# Reading a minibinder interface one side chain at a time

A methionine on the target's surface lies between two helices of the binder, with a second methionine one helical turn away and polar residues on either side. The target is phosphoenolpyruvate--glycerone phosphotransferase from Bacillales, and the binder is a 94-residue miniprotein.

Target sequence: MEHVGIVLVSHSEKAAAGICEILQQVVGEIPVEAAGGLEGGEIGTNFERIQTAIENIHNEKGTIVFYDIGSAQMNAEMAIETLGFENVHLASAPILEGAYLAAVESSVGKSVEEIFVSLNKEFN

Starting binder sequence: SNRSAMEELRELERFLERYIREAKERYAELADSREFRKVIMRFEGALEAAQEAMASKASEELKKFQFNLAKRKTGELVELLKEVAPRELRRLAQ

Predicted starting complex, target first:
């Protein structure tokens, strides 16, 4: 039973991990991967870490990537483009609120398309 | 080299600074436009991504790849500004 995966790209390793913890406590076992901070926990985003997170979580149901600020969006765009996997999508909804909604809907088996309809209604 | 890459980055930063300053001086409403600001924020994000690539502990080959990819994104955003700025100016004039 596969679920849409969620990748959390943040300038802060701790912020991404904390959001991941919140999602997993609320929705149980859906695929969520944190890709925040630089090596050693410094503030910023790391292209390779984002690629690895997407590779770890990628499945046929699809993947939605959320980002917070600064280079997070651009590094996520570049990672998705470089990997060339199908069904990996960048969302513009706020990282905490958007990922929470996506996680709830993923947990009940909704598709990427259905989740984006909900995200657009709530945050557009 | 890292020194040449840093010079290219500084040139792109100066370009963006001048572009924003001219927009504020000539067309204050454009500078405050949500659509204009979105493109500017993406440009700033691309510059930061280039800086992070050069500062990373990745191989020199990967650093170069990431820097050049971020630089390509800035070029795309320059082209996007050429479309967005006139469009927003026309919208605001109505």
């Amino acid at each position: 039973m596969e679920h849409v995966g969620i990748v959390l790209v943040s300038h802060s390793e701790k912020a991404a991990a904390g959001i991941c913890e919140i999602l997993q406590q609320v929705v149980g076992e859906i695929p969520v991967e944190a890709a925040g901070g630089l090596e050693g926990g410094e503030i910023g985003t790391n292209f390779e870490r984002i690629q690895t997170a997407i590779e770890n979580i990628h499945n046929e149901k699809g993947t939605i990537v959320f980002y917070d600020i600064g280079s997070a969006q651009m590094n996520a765009e570049m990672a998705i483009e470089t990997l060339g996997f199908e069904n990996v999508h960048l969302a513009s909804a706020p990282i905490l609120e958007g990922a929470y909604l996506a996680a709830v809907e993923s947990s009940v088996g909704k598709s990427v398309e259905e989740i984006f309809v909900s995200l657009n209604k709530e945050f557009n | 080299s890292n020194r040449s890459a840093m010079e290219e980055l500084r040139e792109l930063e100066r370009f963006l600074e001048r572009y924003i300053r001219e927009a504020k001086e000539r067309y204050a409403e454009l500078a405050d436009s949500r659509e204009f600001r979105k493109v500017i924020m993406r440009f700033e994000g691309a510059l930061e991504a280039a800086q992070e690539a050069m500062a990373s502990k990745a191989s020199e080959e990967l650093k170069k790849f990431q820097f050049n990819l971020a630089k390509r994104k800035t070029g795309e955003l320059v082209e996007l500004l050429k479309e967005v700025a006139p469009r927003e100016l026309r919208r605001l004039a109505q």

That first methionine is target M74, and its neighbour is target M78. Binder helix 2 runs from target E77, past M74, to a polar patch formed by target H11, T45, S71 and N75. Binder helix 3 covers target F47, both methionines and E81.

Every structure and outcome here is computed, with no confirmation by experiment. Each mutant carries one change to the binder and is compared with the template, meaning the best design so far. A change is carried forward only when it improves on the template.

## 1. L69→K

The predicted outcome of L69→K for engagement of the target is a loss. In the template, this helix 3 leucine rests against target M78, while the lysine mutant cannot be placed reliably. A charged group is probably a poor partner for the nonpolar methionine, and leucine stays.

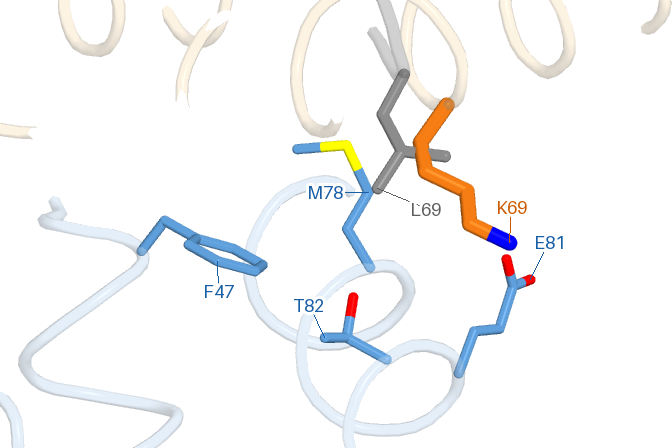
Binder change L69→K beside target F47, M78, E81 and T82, with the old side chain in gray, the new one in orange and target residues in blue. These views use one predicted model apiece and draw its polar contacts as dashes; the text counts only contacts that most of the models share.

## 2. A46→W

The A46→W mutant's predicted grip on the target is far looser than before. Binder A46, on helix 2, sets its methyl group against target M74. Tryptophan leaves the binding geometry uncertain, plausibly because its large ring cannot fit where the helices approach so closely.

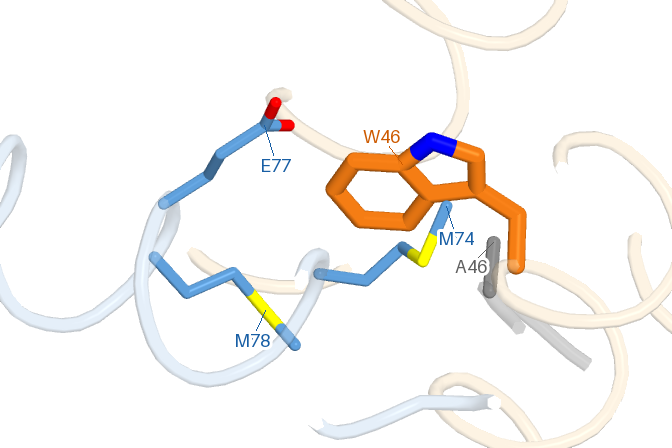
Binder change A46→W with target M74, E77 and M78.

## 3. R42→Q

With R42→Q, predicted binding worsens sharply. The helix 2 arginine forms a salt bridge with target E77. Glutamine is shorter and neutral, so it cannot supply that charge pairing. This is the likely cost, although the mutant yields no dependable complex to inspect.

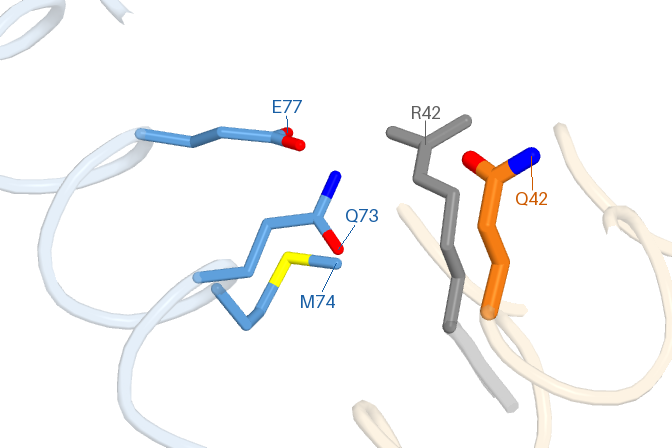
Binder change R42→Q, overlaid on the template's pose, with target Q73, M74 and E77.

## 4. G45→L

The modelled interaction of the G45→L mutant loses a great deal of strength against the template. Binder G45, on helix 2, only grazes target G70, S71 and M74, and the leucine mutant has no clear placement. Sparse contact need not mean spare room: glycine may be what lets the helix lie this close.

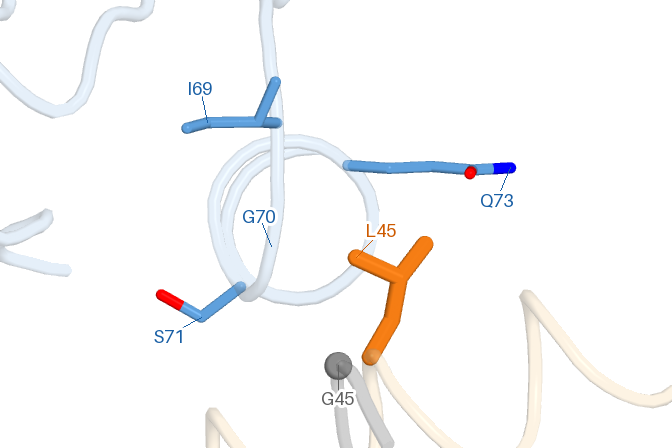
Binder change G45→L, overlaid on the template's pose, with target I69, G70, S71 and Q73.

## 5. A49→H

For the binder in complex with the target, A49→H is predicted to reduce affinity greatly. This helix 2 alanine lightly brushes target S71, M74 and N75. Where histidine would sit is unresolved, but crowding is a reasonable inference, as at binder positions 45 and 46 one turn away.

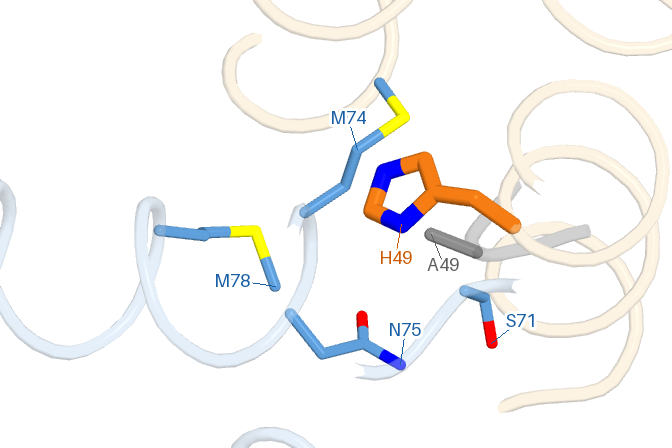
Binder change A49→H with target S71, M74, N75 and M78.

## 6. K73→I

The computed outcome of K73→I is a large loss of engagement. This helix 3 lysine does two jobs: its hydrocarbon stem lies on target M74 and M78, and its charged tip pairs with target E81. The mutant's contacts are uncertain, but a short, branched isoleucine presumably lacks both the reach and the charge needed.

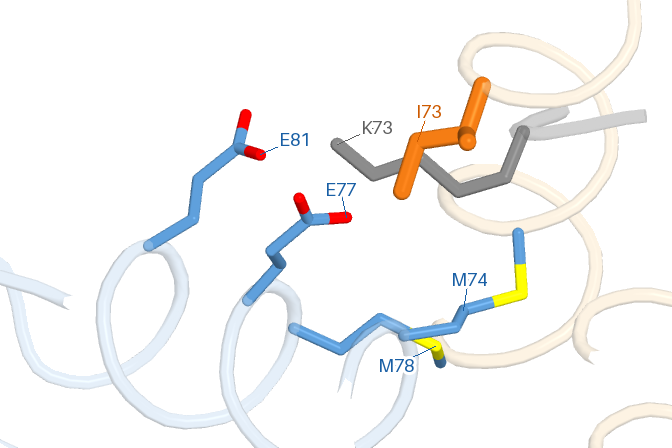
Binder change K73→I with target M74, E77, M78 and E81.

## 7. E48→G

The E48→G mutant's grip is expected to be looser than the template's. Binder E48, on helix 2, nestles against target H11 and S71, hydrogen bonding to the histidine and to the serine's backbone. Glycine has no side chain to do this work, which probably explains the loss, though the mutant complex is poorly defined.

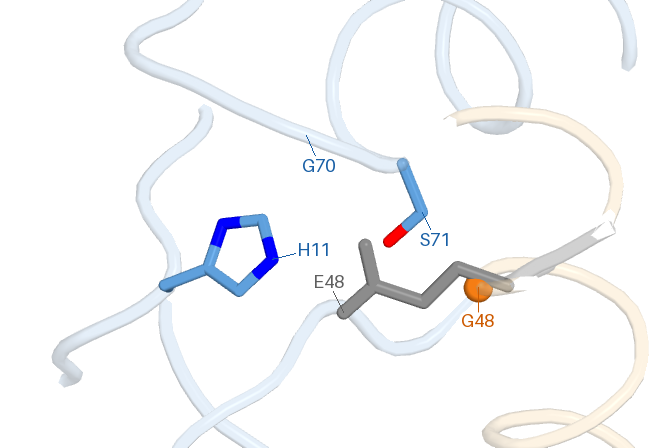
Binder change E48→G with target H11, G70 and S71.

## 8. E52→S

With E52→S, modelled binding becomes much worse. The helix 2 glutamate lies against target G44 and T45 and hydrogen bonds to target T45, S71 and N75, including the threonine's backbone. No trustworthy arrangement emerges with serine. Its hydroxyl can form hydrogen bonds, but the side chain is probably too short to span this network.

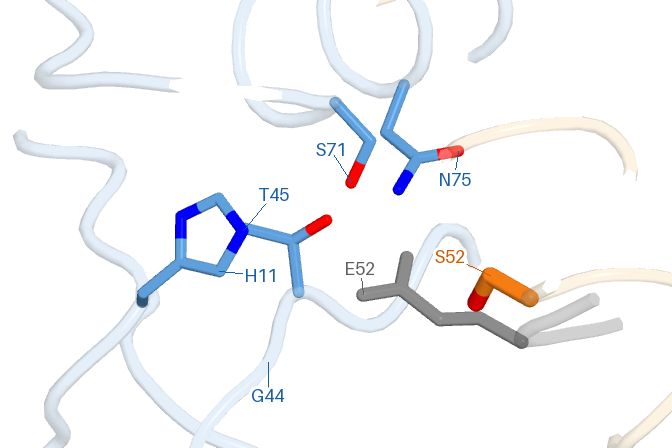
Binder change E52→S with target H11, G44, T45, S71 and N75.

## 9. Q66→L

The predicted interaction of the Q66→L mutant gains strength over the template. Both glutamine and leucine at this helix 3 position lean on target F47. The partner is the same, so the gain plausibly comes from offering its aromatic ring a hydrocarbon surface in place of a polar amide. This mutant becomes the template.

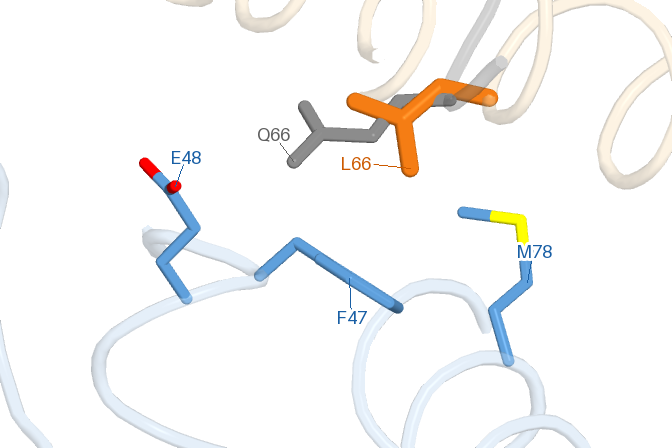
Binder change Q66→L with target F47, E48 and M78.

## 10. L69→M

In the modelled complex, L69→M is an affinity-enhancing change. Methionine keeps the contact with target M78 and also reaches target E81. Elsewhere, binder A46 regains the contact with target M74 that it had in the starting design. A flexible but uncharged chain seems to suit this position, which would also explain the result with lysine. The template now carries L66 and M69.

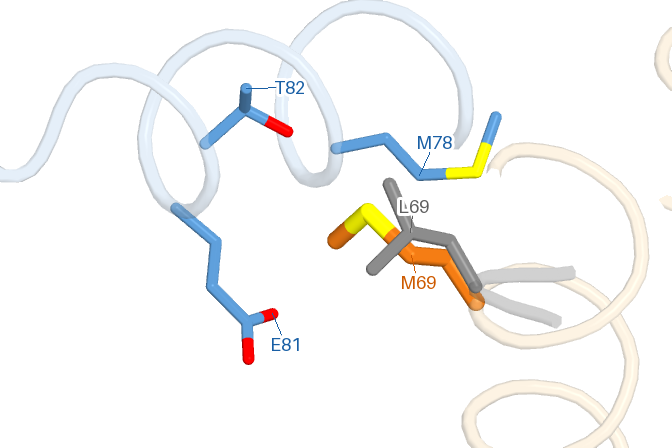
Binder change L69→M with target M78, E81 and T82.

## 11. E48→A

The outcome of E48→A for predicted engagement is a heavy loss. Alanine still touches target S71, but the hydrogen bonds and the contact with target H11 disappear. Binder E52 also stops resting against target T45, which suggests that the two binder glutamates help seat this part of helix 2 together.

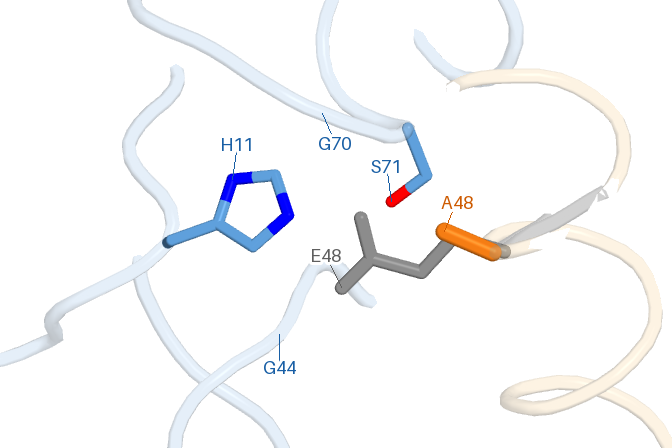
Binder change E48→A with target H11, G44, G70 and S71.

## 12. K73→F

The K73→F mutant's computed grip is much looser than before. In the current template, the lysine lies along target M74, E77 and M78 and forms a salt bridge with target E81. The mutant cannot be positioned with any certainty. An aromatic ring might suit the methionines, but it adds bulk and offers the glutamates no positive charge.

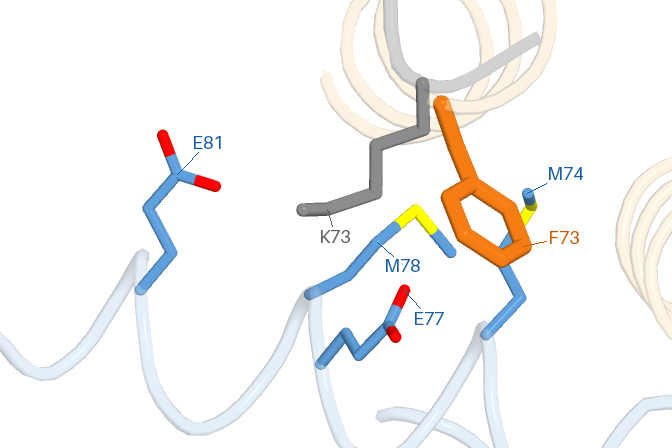
Binder change K73→F, overlaid on the template's pose, with target M74, E77, M78 and E81.

## 13. A70→M

With A70→M, predicted binding improves. In the current template this helix 3 alanine only skims target M74 and M78, whereas methionine settles against both. The longer nonpolar chain appears to fill available space, in contrast to the enlargements tried on helix 2. M70 joins L66 and M69 in the template.

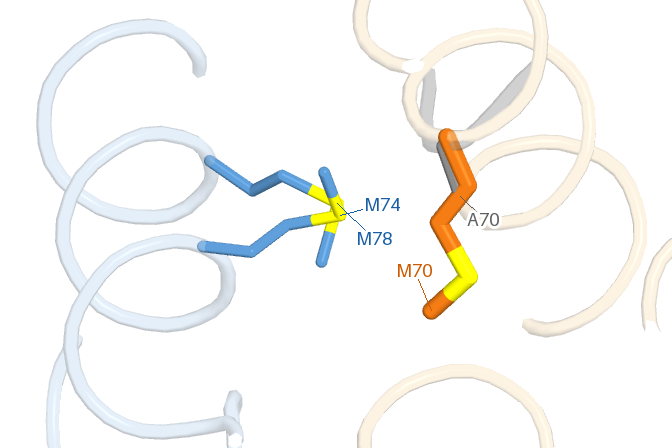
Binder change A70→M with target M74 and M78.

## 14. L66→M

The modelled interaction of the L66→M mutant loses strength against the template. Binder L66 by now touches both target F47 and M78, and methionine keeps only the first of these. Binder M69 picks up a contact with target F47, evidently without making up the difference. Leucine's branched shape may fit better here, and it stays.

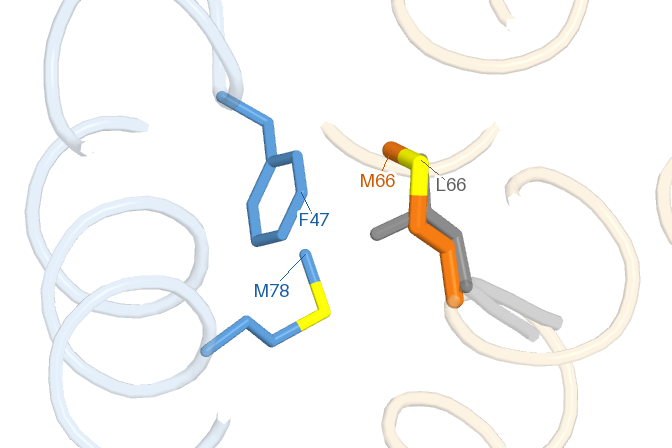
Binder change L66→M with target F47 and M78.

## 15. L62→F

For the computed complex, L62→F is an affinity-reducing change. Leucine at this helix 3 position sits against target F47 and target E48, and so does phenylalanine. The contacts do not explain the loss.

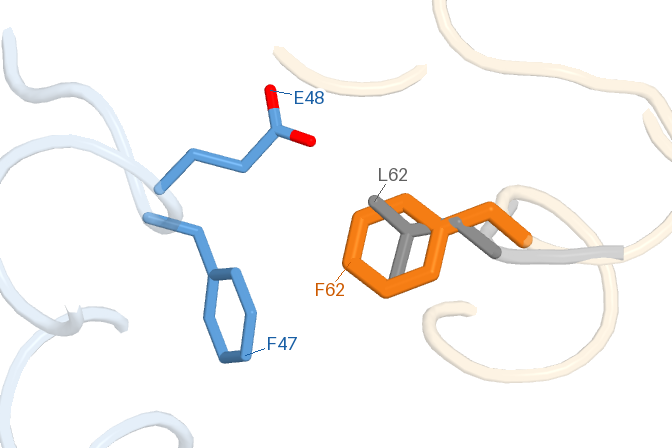
Binder change L62→F with target F47 and E48.

## 16. E48→N

The predicted outcome of E48→N in the binder is a loss of engagement. Like alanine, asparagine keeps a contact with target S71 but makes no hydrogen bond to target H11 or to the serine's backbone. Polarity alone appears insufficient, so glutamate's length, its charge or both probably matter.

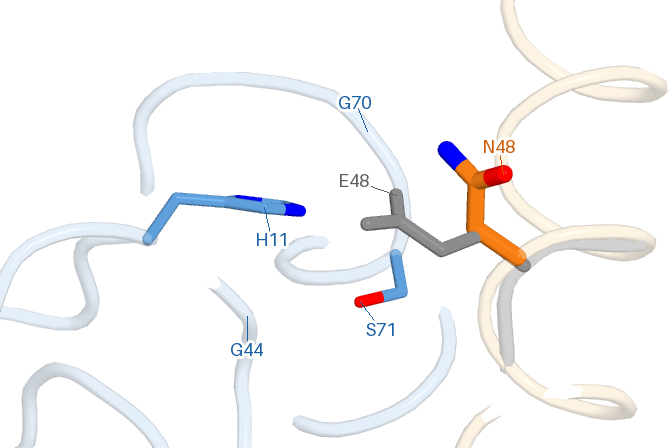
Binder change E48→N with target H11, G44, G70 and S71.

## 17. K73→Y

The K73→Y mutant is predicted to hold the target far more loosely. The template's lysine now forms salt bridges with both target E77 and E81 while still lying across the target's methionine pair. Tyrosine gives no well-defined complex. As with isoleucine and phenylalanine, losing a slender, positively charged chain is the likely cause.

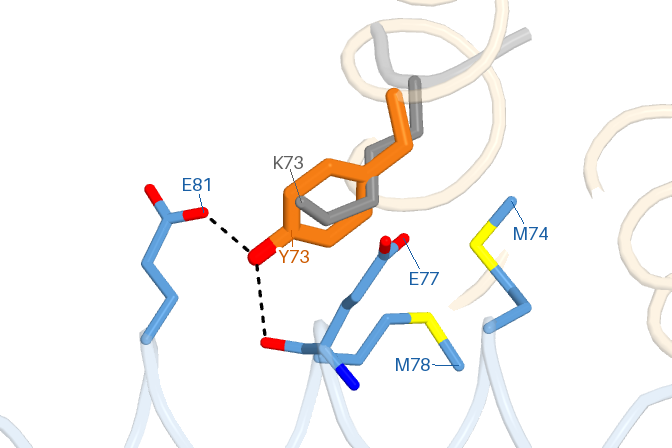
Binder change K73→Y with target M74, E77, M78 and E81.

## 18. M69→I

The computed interaction of the M69→I mutant is weaker than the template's. Isoleucine touches target M78 but no longer reaches target E81. The effect also spreads: binder A46 and M70 lose their packing against target M74, and binder K73 loses its packing against target M78. Branching next to the backbone may shift how the binder sits, and methionine stays.

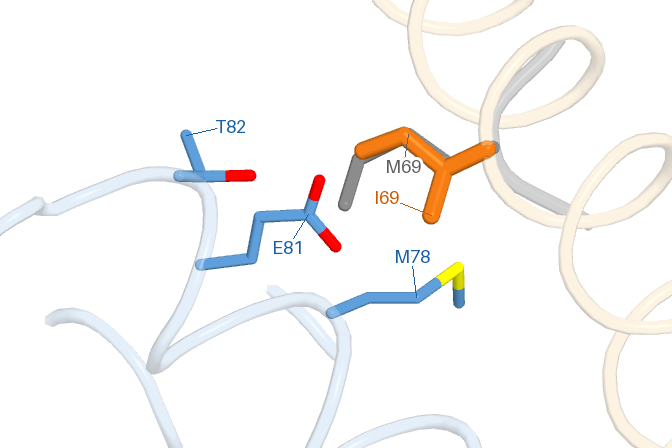
Binder change M69→I with target M78, E81 and T82.

## 19. R42→Y

For the binder on its target, R42→Y is expected to reduce affinity. The salt bridge to target E77 gives way to a glancing contact with target Q73, and binder A49 loses the packing it now has against target M74. Together with the glutamine mutant, this points to a need for positive charge here.

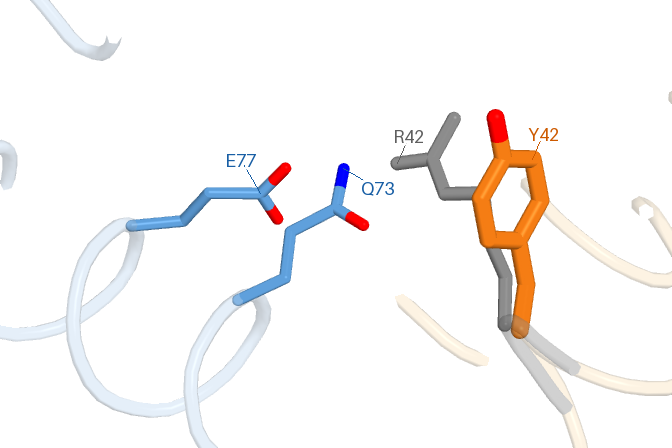
Binder change R42→Y with target Q73 and E77.

## What this target wants from a binder

The best design combines Q66→L, L69→M and A70→M. It is predicted to bind far better than the starting design, and its interface is modelled with confidence.

Final binder sequence: SNRSAMEELRELERFLERYIREAKERYAELADSREFRKVIMRFEGALEAAQEAMASKASEELKKFLFNMMKRKTGELVELLKEVAPRELRRLAQ

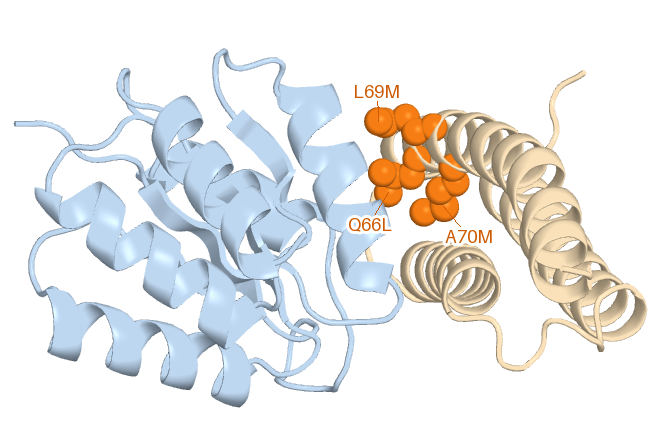
The whole final complex, with the target in pale blue, the binder in pale orange and the side chains that differ from the start as orange spheres.

The predictions favor a well-fitted nonpolar surface on binder helix 3, facing target F47, M74 and M78. Among the residues tried, that means leucine at binder positions 62 and 66 and methionine at 69 and 70. Shape seems to count as well as greasiness, since phenylalanine at 62, methionine at 66 and isoleucine at 69 all fall short. A charged lysine at 69 is also best avoided.

Around this core, the predictions favor long, charged side chains. Binder R42 pairs with target E77, and binder K73 reaches across the methionines to target E77 and E81. Binder E48 hydrogen bonds to target H11 and S71, and binder E52 to target T45, S71 and N75. Every neutral replacement tried at these binder positions lowers predicted binding. Binder F65 also rests on target T82 and binder R72 pairs with target E81, but neither is tested by a mutant.

Finally, the predictions favor small residues where binder helix 2 passes closest to target M74: glycine at 45 and alanine at 46 and 49. Bulky replacements there are strongly disfavored, whereas binder position 70, which faces the same methionine from helix 3, rewards a longer nonpolar chain.